The site on this KTSC domain-containing protein from Sphingomonadales posed a mixed chemical problem. A binder had to cover exposed aromatic, leucine and proline side chains while satisfying nearby backbone groups and accommodating both arginines and aspartates.

Target sequence: MPSSVIHSYAYDRASAALEVTFFSGRRYRYFLVPPYVADGLDQAFSMGRYFNERIRDRFPFEELETAAEAAISASAAISPGRGSQRRP

Starting antibody Fv: VH: QVQLVQSGAEVKKPGASVKVSCKGSGYTFTRYNMHWVRQAPGQRLEWIGEIAPKYGVAYYNQKFKGRVTLTVDISASTAYMELSSLRSEDTAVYYCARFLYGVGDEPRFDVWGQGTLVTVSS VL: DVVMTQSPLSLPVTPGEPASISCRSSQSLLSSKGTNYLNWYLQKPGQSPQLLIYGASNRASGVPDRFSGSGSGTDFTLKISRVEAEDVGVYYCMQMMQRPLTFGQGTKVEIK

Here is the predicted structure of the unmutated complex.
């Protein structure tokens, strides 16, 4: 339940890519999300319910660095970070 | 100014593969998704799939299940469509089309390649 | 799959007269933000398709104002107020609501 609580999201129309940030701090990029799905998220009464019904497990995705992870990587600027793939 | 230029016509035998290229110019190649569409003689247009060049991620029409592969070469601003296990019914003109969906806007294909005829015959 | 059905499939017209093409979808193309994901394309003889109308009613850049699109949900219309010789070709509606993207059968417009 807490892992599905959406803090914010951003949709890149040109690439059809949806970035989602959860209140847990975890961030995901979903690829090739159709425009009408993104429109539905804009209009949803419950973003979390909509995400679980229409987006979760429907599209290819990658997990992004959290803001905290990005700050750590920047302070260790010589050592490149590692990516991981996890679901929200 | 924006152009999509495709590779030339191909003649193939059944069972072979074909790889069609689509070079984009006059725009930032990685900022827009590319779609592929075909038209068999006398038939309606048929959607094959799409690719996001920025991420290299593709989605395919299930009709082509396992026979189509979409790729890009970002350094060459070129998209590729490969169709394997060719059949006579794959004879068609193959088009690339740029996906456009901007601010205050609705999605569309604003620029199309000139088309590539692929003929599959024994 | 969303099925797109055009009518008529053949449309002979006299130059200067109006023309009307119908497109019906098996599912609604109206988005939750109130716009329709319906496009019209013209394929002139020997050419690739070119965009005429997007969002059901918006003319693409360079498209003459004699072309207009209307409709919502499942029923859409393309009108040409005064057909010119350069308007001959096959007109396709296409939906971008959901995958796979699908086209109508086409309407061949020709001068009689």

All structures and binding outcomes described here were computed, and none was measured. Numbering is sequential along each chain; binder residues are marked VH or VL, and unmarked residues belong to the target. Initially, VH lay mainly against Arg13 to Ala17 and Arg29 to Leu32, while VL covered the helical stretch from Pro35 to Gln43. Each mutant was made from, and compared with, the best design so far, termed the incumbent.

## Mutant 1

Upon VL Tyr37Leu and VL Arg99Trp, the complex was predicted to form less readily. VL Tyr37 had packed against Pro35 and Tyr36 and hydrogen-bonded to Asp39, while VL Arg99 had bonded to the Leu32 backbone. No reliable pose emerged, but losing these polar anchors was a plausible cause. The starting design remained the incumbent.

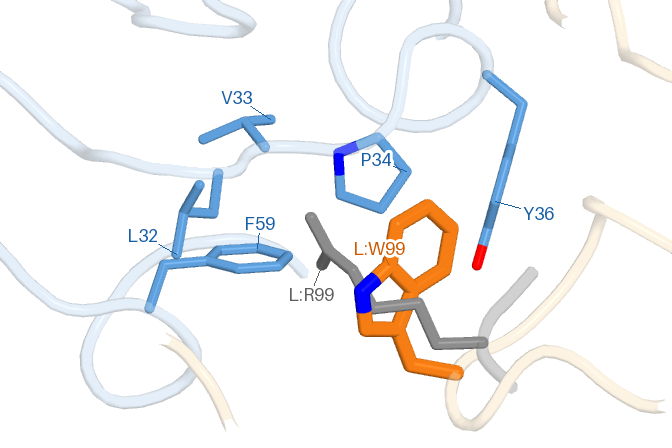
VL Arg99Trp is shown near Leu32 and Pro34, with the old side chain gray, the new one orange and target residues blue. Dashes in these pictures mark polar contacts in a single prediction; some don't hold up in repeat predictions, and the text doesn't count them.

## Mutant 2

With VH Tyr32Arg, VH Ala58Ser and VL Thr35Ile, affinity was estimated to be far higher than the incumbent's. VH Arg32 only grazed Ala14, where the tyrosine had packed; VH position 58 stayed marginal to Leu32; and VL Ile35 newly brushed Asp39. These light contacts did not explain the gain. All three edits were carried forward.

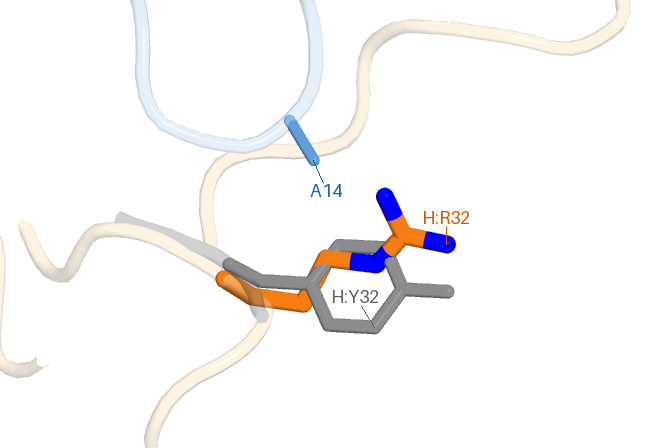
VH Tyr32Arg is shown beside Ala14.

## Mutant 3

With VH Asn33Ala, VH Val57Arg and VH Gly102Tyr, predicted affinity sank far below the incumbent's. VH Asn33 had hydrogen-bonded to the Ser15 backbone, VH Val57 had rested against Phe31, Leu32 and Pro60, and the VH Gly102 backbone had bonded to Arg13. The mutant could not be placed reliably; introducing charge at a nonpolar patch was one possible cost.

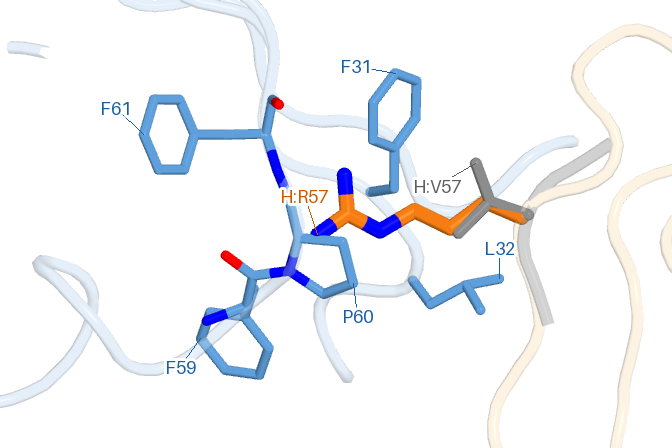
VH Val57Arg is overlaid on the earlier pose near Phe31, Leu32 and Pro60.

## Mutant 4

With VH Ser58Val, VH Phe99Arg and VH Gly102Lys applied, modelled binding was greatly reduced. VH Ser58 had skimmed Leu32, while both replaced CDR-H3 residues had adjoined Arg13. The new geometry was uncertain, but two added positive charges may have repelled that arginine.

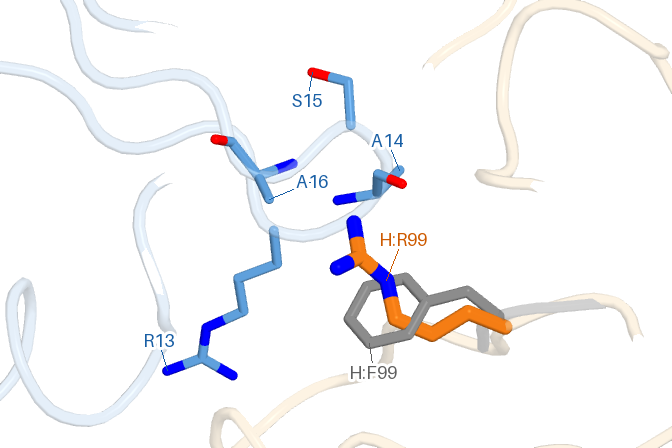
VH Phe99Arg is overlaid on the earlier pose near Arg13 and Ala14.

## Mutant 5

Relative to the incumbent, VH Ser58Ala and VL Arg99Ser greatly weakened the predicted association, leaving no dependable pose. The first edit merely restored a peripheral starting residue. Suspicion therefore fell, without proof, on the second, since serine seemed too short to reproduce arginine's reach to Leu32 and Pro34.

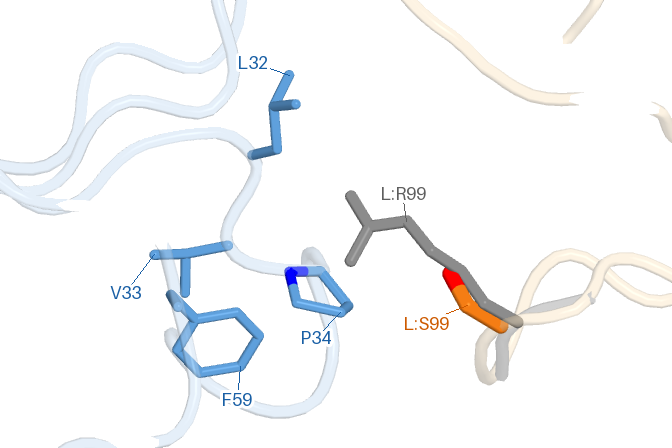
VL Arg99Ser is shown beside Leu32, Val33 and Pro34.

## Mutant 6

The mutant carrying VH Asn33Tyr and VL Met97Trp was expected to lose much of its affinity. The original side chains had fitted against Ser15 and Tyr36, respectively. Bulky rings may have crowded either contact, although their placement was unresolved.

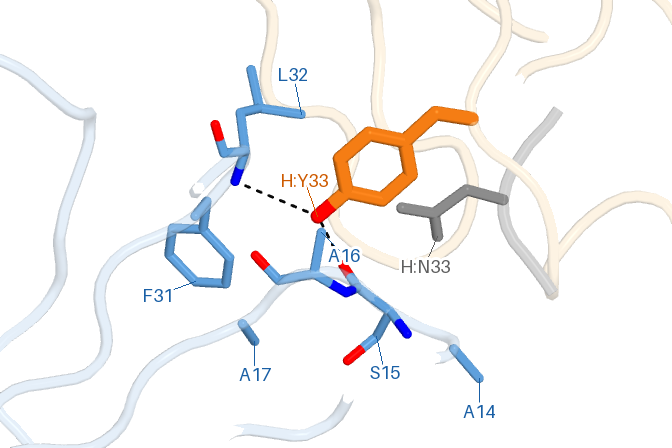
VH Asn33Tyr is shown near Ala14, Ser15 and Ala16.

## Mutant 7

Upon VH Asn33Ala and VH Ser58Ala, the complex was predicted to form far less readily, and its arrangement was uncertain. Alanine could not supply the amide's hydrogen bond to Ser15, a likely cost, though the accompanying reversion near Leu32 may also have contributed.

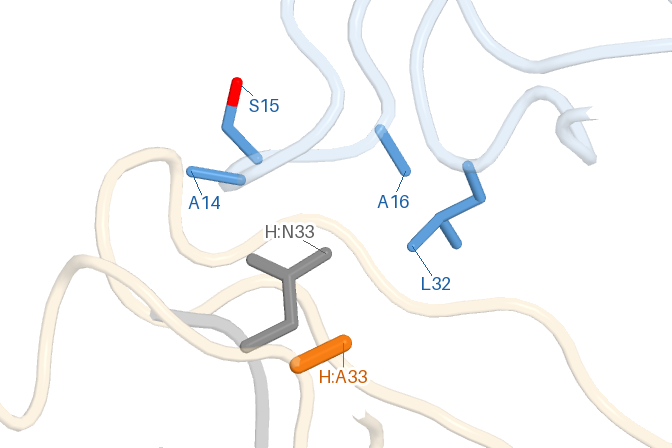
VH Asn33Ala is shown near Ser15 and Leu32.

## Mutant 8

With VH Tyr55Glu and VL Lys33Tyr, affinity was estimated to be far lower than the incumbent's. VH Tyr55 had covered Ala17, Arg29 and Phe31, and VL Lys33, despite lying near the like-charged Arg13, had formed a salt bridge with Asp42. No trustworthy pose resulted, but removing the ring and the ion pair could both have mattered.

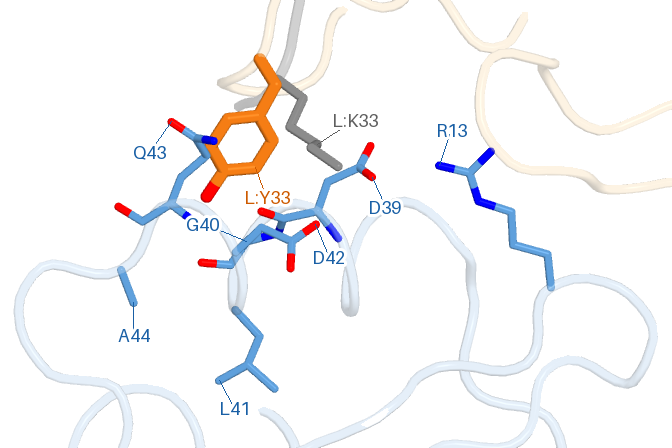
VL Lys33Tyr is overlaid on the earlier pose near Arg13, Asp39, Asp42 and Gln43.

## Mutant 9

With VL Ser32Asn, VL Gln98Glu and VL Arg99Ser, computed affinity fell far below the incumbent's. VL Asn32 still met Gln43 but lacked serine's bond to the Asp39 backbone. VL Glu98 disengaged from Tyr36, VL Ser99 from Leu32 and Pro34, and the unedited VL Ser31 stopped packing against Asp39. New contacts elsewhere, including a salt bridge from VL Lys33 to Asp39, apparently did not compensate.

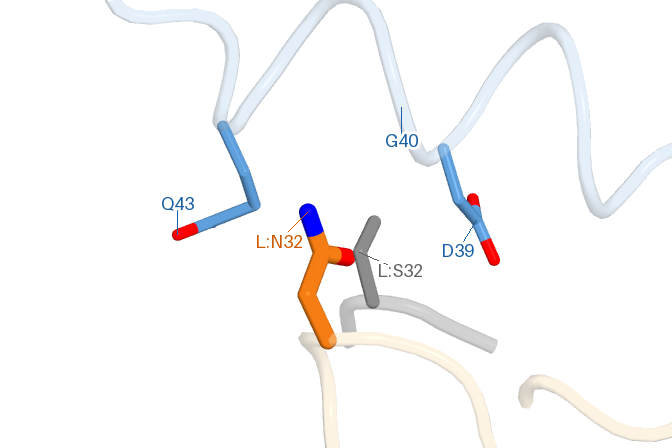
VL Ser32Asn is shown beside Asp39, Gly40 and Gln43.

## Mutant 10

With VH Asn33His, VH Tyr101Trp and VL Met97Tyr applied, predicted binding was sharply reduced. VH Tyr101 had lain against Arg13 and Pro35, and the other two residues against Ser15 and Tyr36. Each edit enlarged a side chain already in contact, suggesting crowding, although the model was too uncertain to show it.

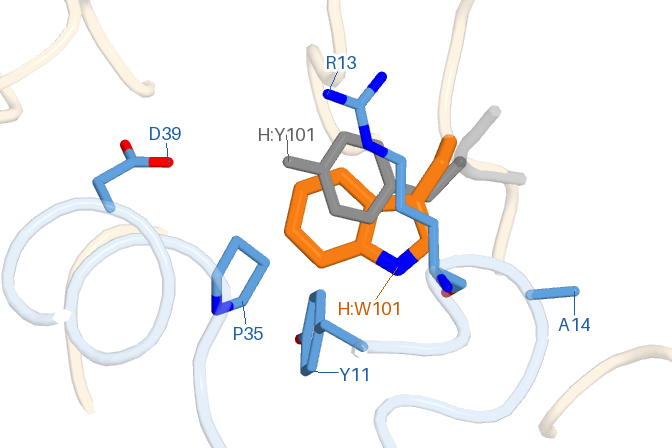
VH Tyr101Trp is overlaid on the earlier pose near Tyr11, Arg13 and Pro35.

## Mutant 11

Relative to the incumbent, VH Asn33Ala and VH Ala52Phe greatly weakened the modelled association, and no clear binding mode remained. The first edit removed the amide that bonded to Ser15. The second put a ring where a methyl group had already brushed Ser15 and Leu32, perhaps overfilling the space.

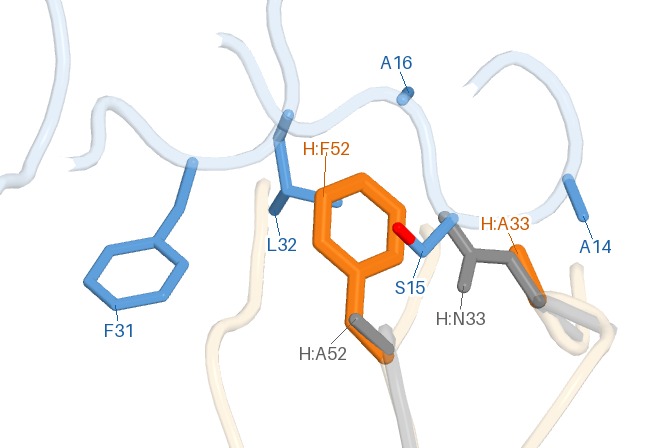
VH Asn33Ala and VH Ala52Phe are overlaid on the earlier pose near Ser15, Phe31 and Leu32.

## Mutant 12

The mutant carrying VH Asn33Tyr and VL Tyr37Leu was expected to suffer a large loss of affinity. Its contacts could not be assigned, but replacing the hydrogen-bond partners of Ser15 and Asp39 plausibly loosened both chains at once.

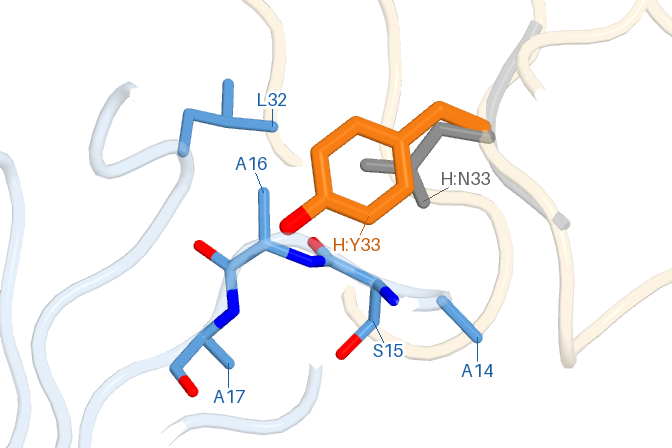
VH Asn33Tyr is overlaid on the earlier pose near Ala14, Ser15 and Leu32.

## Mutant 13

Upon VH Phe99Tyr and VL Gln98Met, the complex was predicted to form far more readily. VH Tyr99 kept glancing contacts with Arg13 and Ala14 and added one with Pro35. VL Met98 packed against Tyr36 as glutamine had, and its less polar thioether may have suited the ring better. Neither edit could be credited alone, and both passed into the new incumbent.

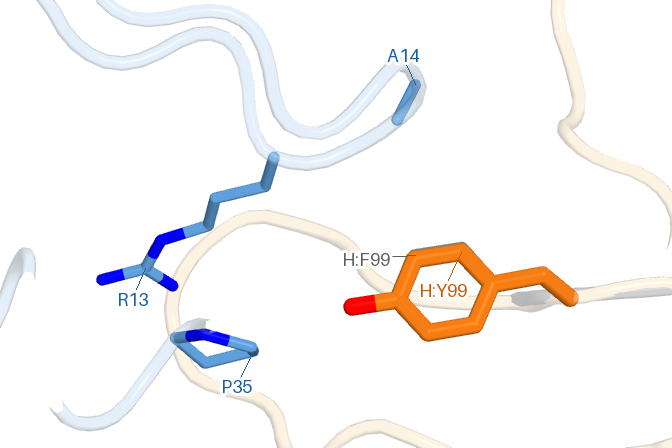
VH Phe99Tyr is shown beside Arg13, Ala14 and Pro35.

## Mutant 14

With VH Tyr55Trp and VH Tyr101Gln, affinity was estimated to be far lower than the incumbent's. Both positions kept their packing partners, and VH Trp55 also reached Ser15, but the hydrogen bond to Arg29 disappeared. So did those from VH Gly102 to Arg13 and VL Ser31 to Asp39. New salt bridges, from VH Asp105 to Arg13 and VL Lys33 to Asp39, seemed poor substitutes.

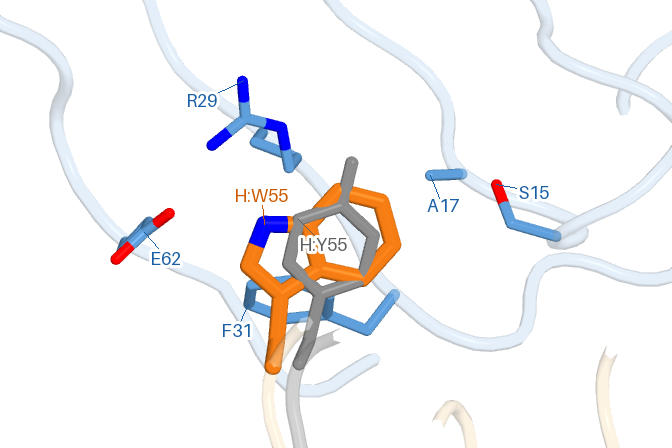
VH Tyr55Trp is shown beside Ser15, Ala17, Arg29 and Phe31.

## Mutant 15

With VH Ala52Pro, VH Gly102Tyr and VL Ser31His, predicted affinity dropped far below the incumbent's, and the pose was ill defined. VL Ser31 had contacted Tyr36 and hydrogen-bonded to Asp39, an arrangement for which histidine may have been too large. Adding proline and removing glycine could also have distorted the VH loops, including the backbone that bonded to Arg13.

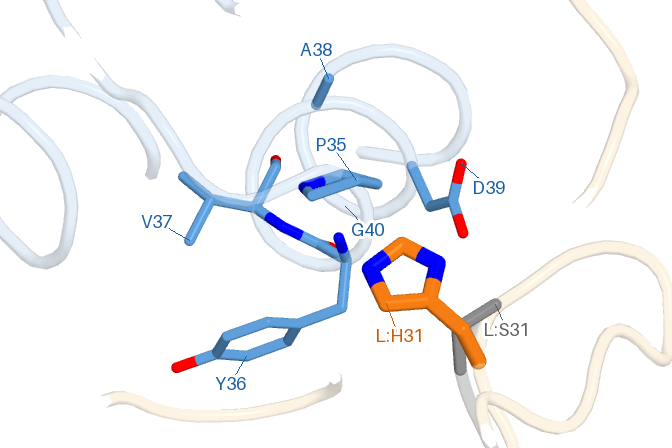
VL Ser31His is overlaid on the earlier pose near Tyr36 and Asp39.

## Final design and target preferences

Mutant 13 was the best overall, with predicted binding far stronger than that of the start. It carried VH Tyr32Arg, VH Ala58Ser, VH Phe99Tyr, VL Thr35Ile and VL Gln98Met.

Final sequence: VH: QVQLVQSGAEVKKPGASVKVSCKGSGYTFTRRNMHWVRQAPGQRLEWIGEIAPKYGVSYYNQKFKGRVTLTVDISASTAYMELSSLRSEDTAVYYCARYLYGVGDEPRFDVWGQGTLVTVSS VL: DVVMTQSPLSLPVTPGEPASISCRSSQSLLSSKGINYLNWYLQKPGQSPQLLIYGASNRASGVPDRFSGSGSGTDFTLKISRVEAEDVGVYYCMQMMMRPLTFGQGTKVEIK

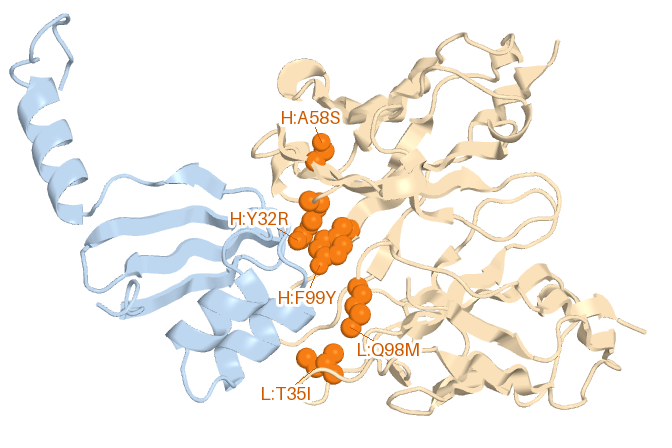
The final complex is shown with the target pale blue, the binder pale orange and side chains differing from the start as orange spheres.

The predictions favored preserving hydrogen bonds to the target backbone: an amide at VH Asn33 for Ser15, a small hydroxyl at VL Ser32 for Asp39 and Gly40, and a long donor at VL Arg99 for Leu32. They also favored tyrosines that both packed and hydrogen-bonded, with VH Tyr55 reaching Arg29 and VL Tyr37 reaching Asp39. Nonpolar cover came from VH Val57 over Phe31 and Pro60, VH Tyr101 and VH Pro107 over Pro35, and VL Met97 and VL Met98 over Tyr36, while VL Lys33 paired with Asp42.

The models disfavored mutants that added bulk at VH Ala52, VH Gly102, VL Ser31 or VL Met97, added positive charge near Arg13 or Phe31, or traded established hydrogen bonds for salt bridges. Because edits always came in groups, these positional preferences remained inferences. The predicted gains came from adjusting lightly engaged positions and the packing around Tyr36 while retaining the hydrogen-bonding residues.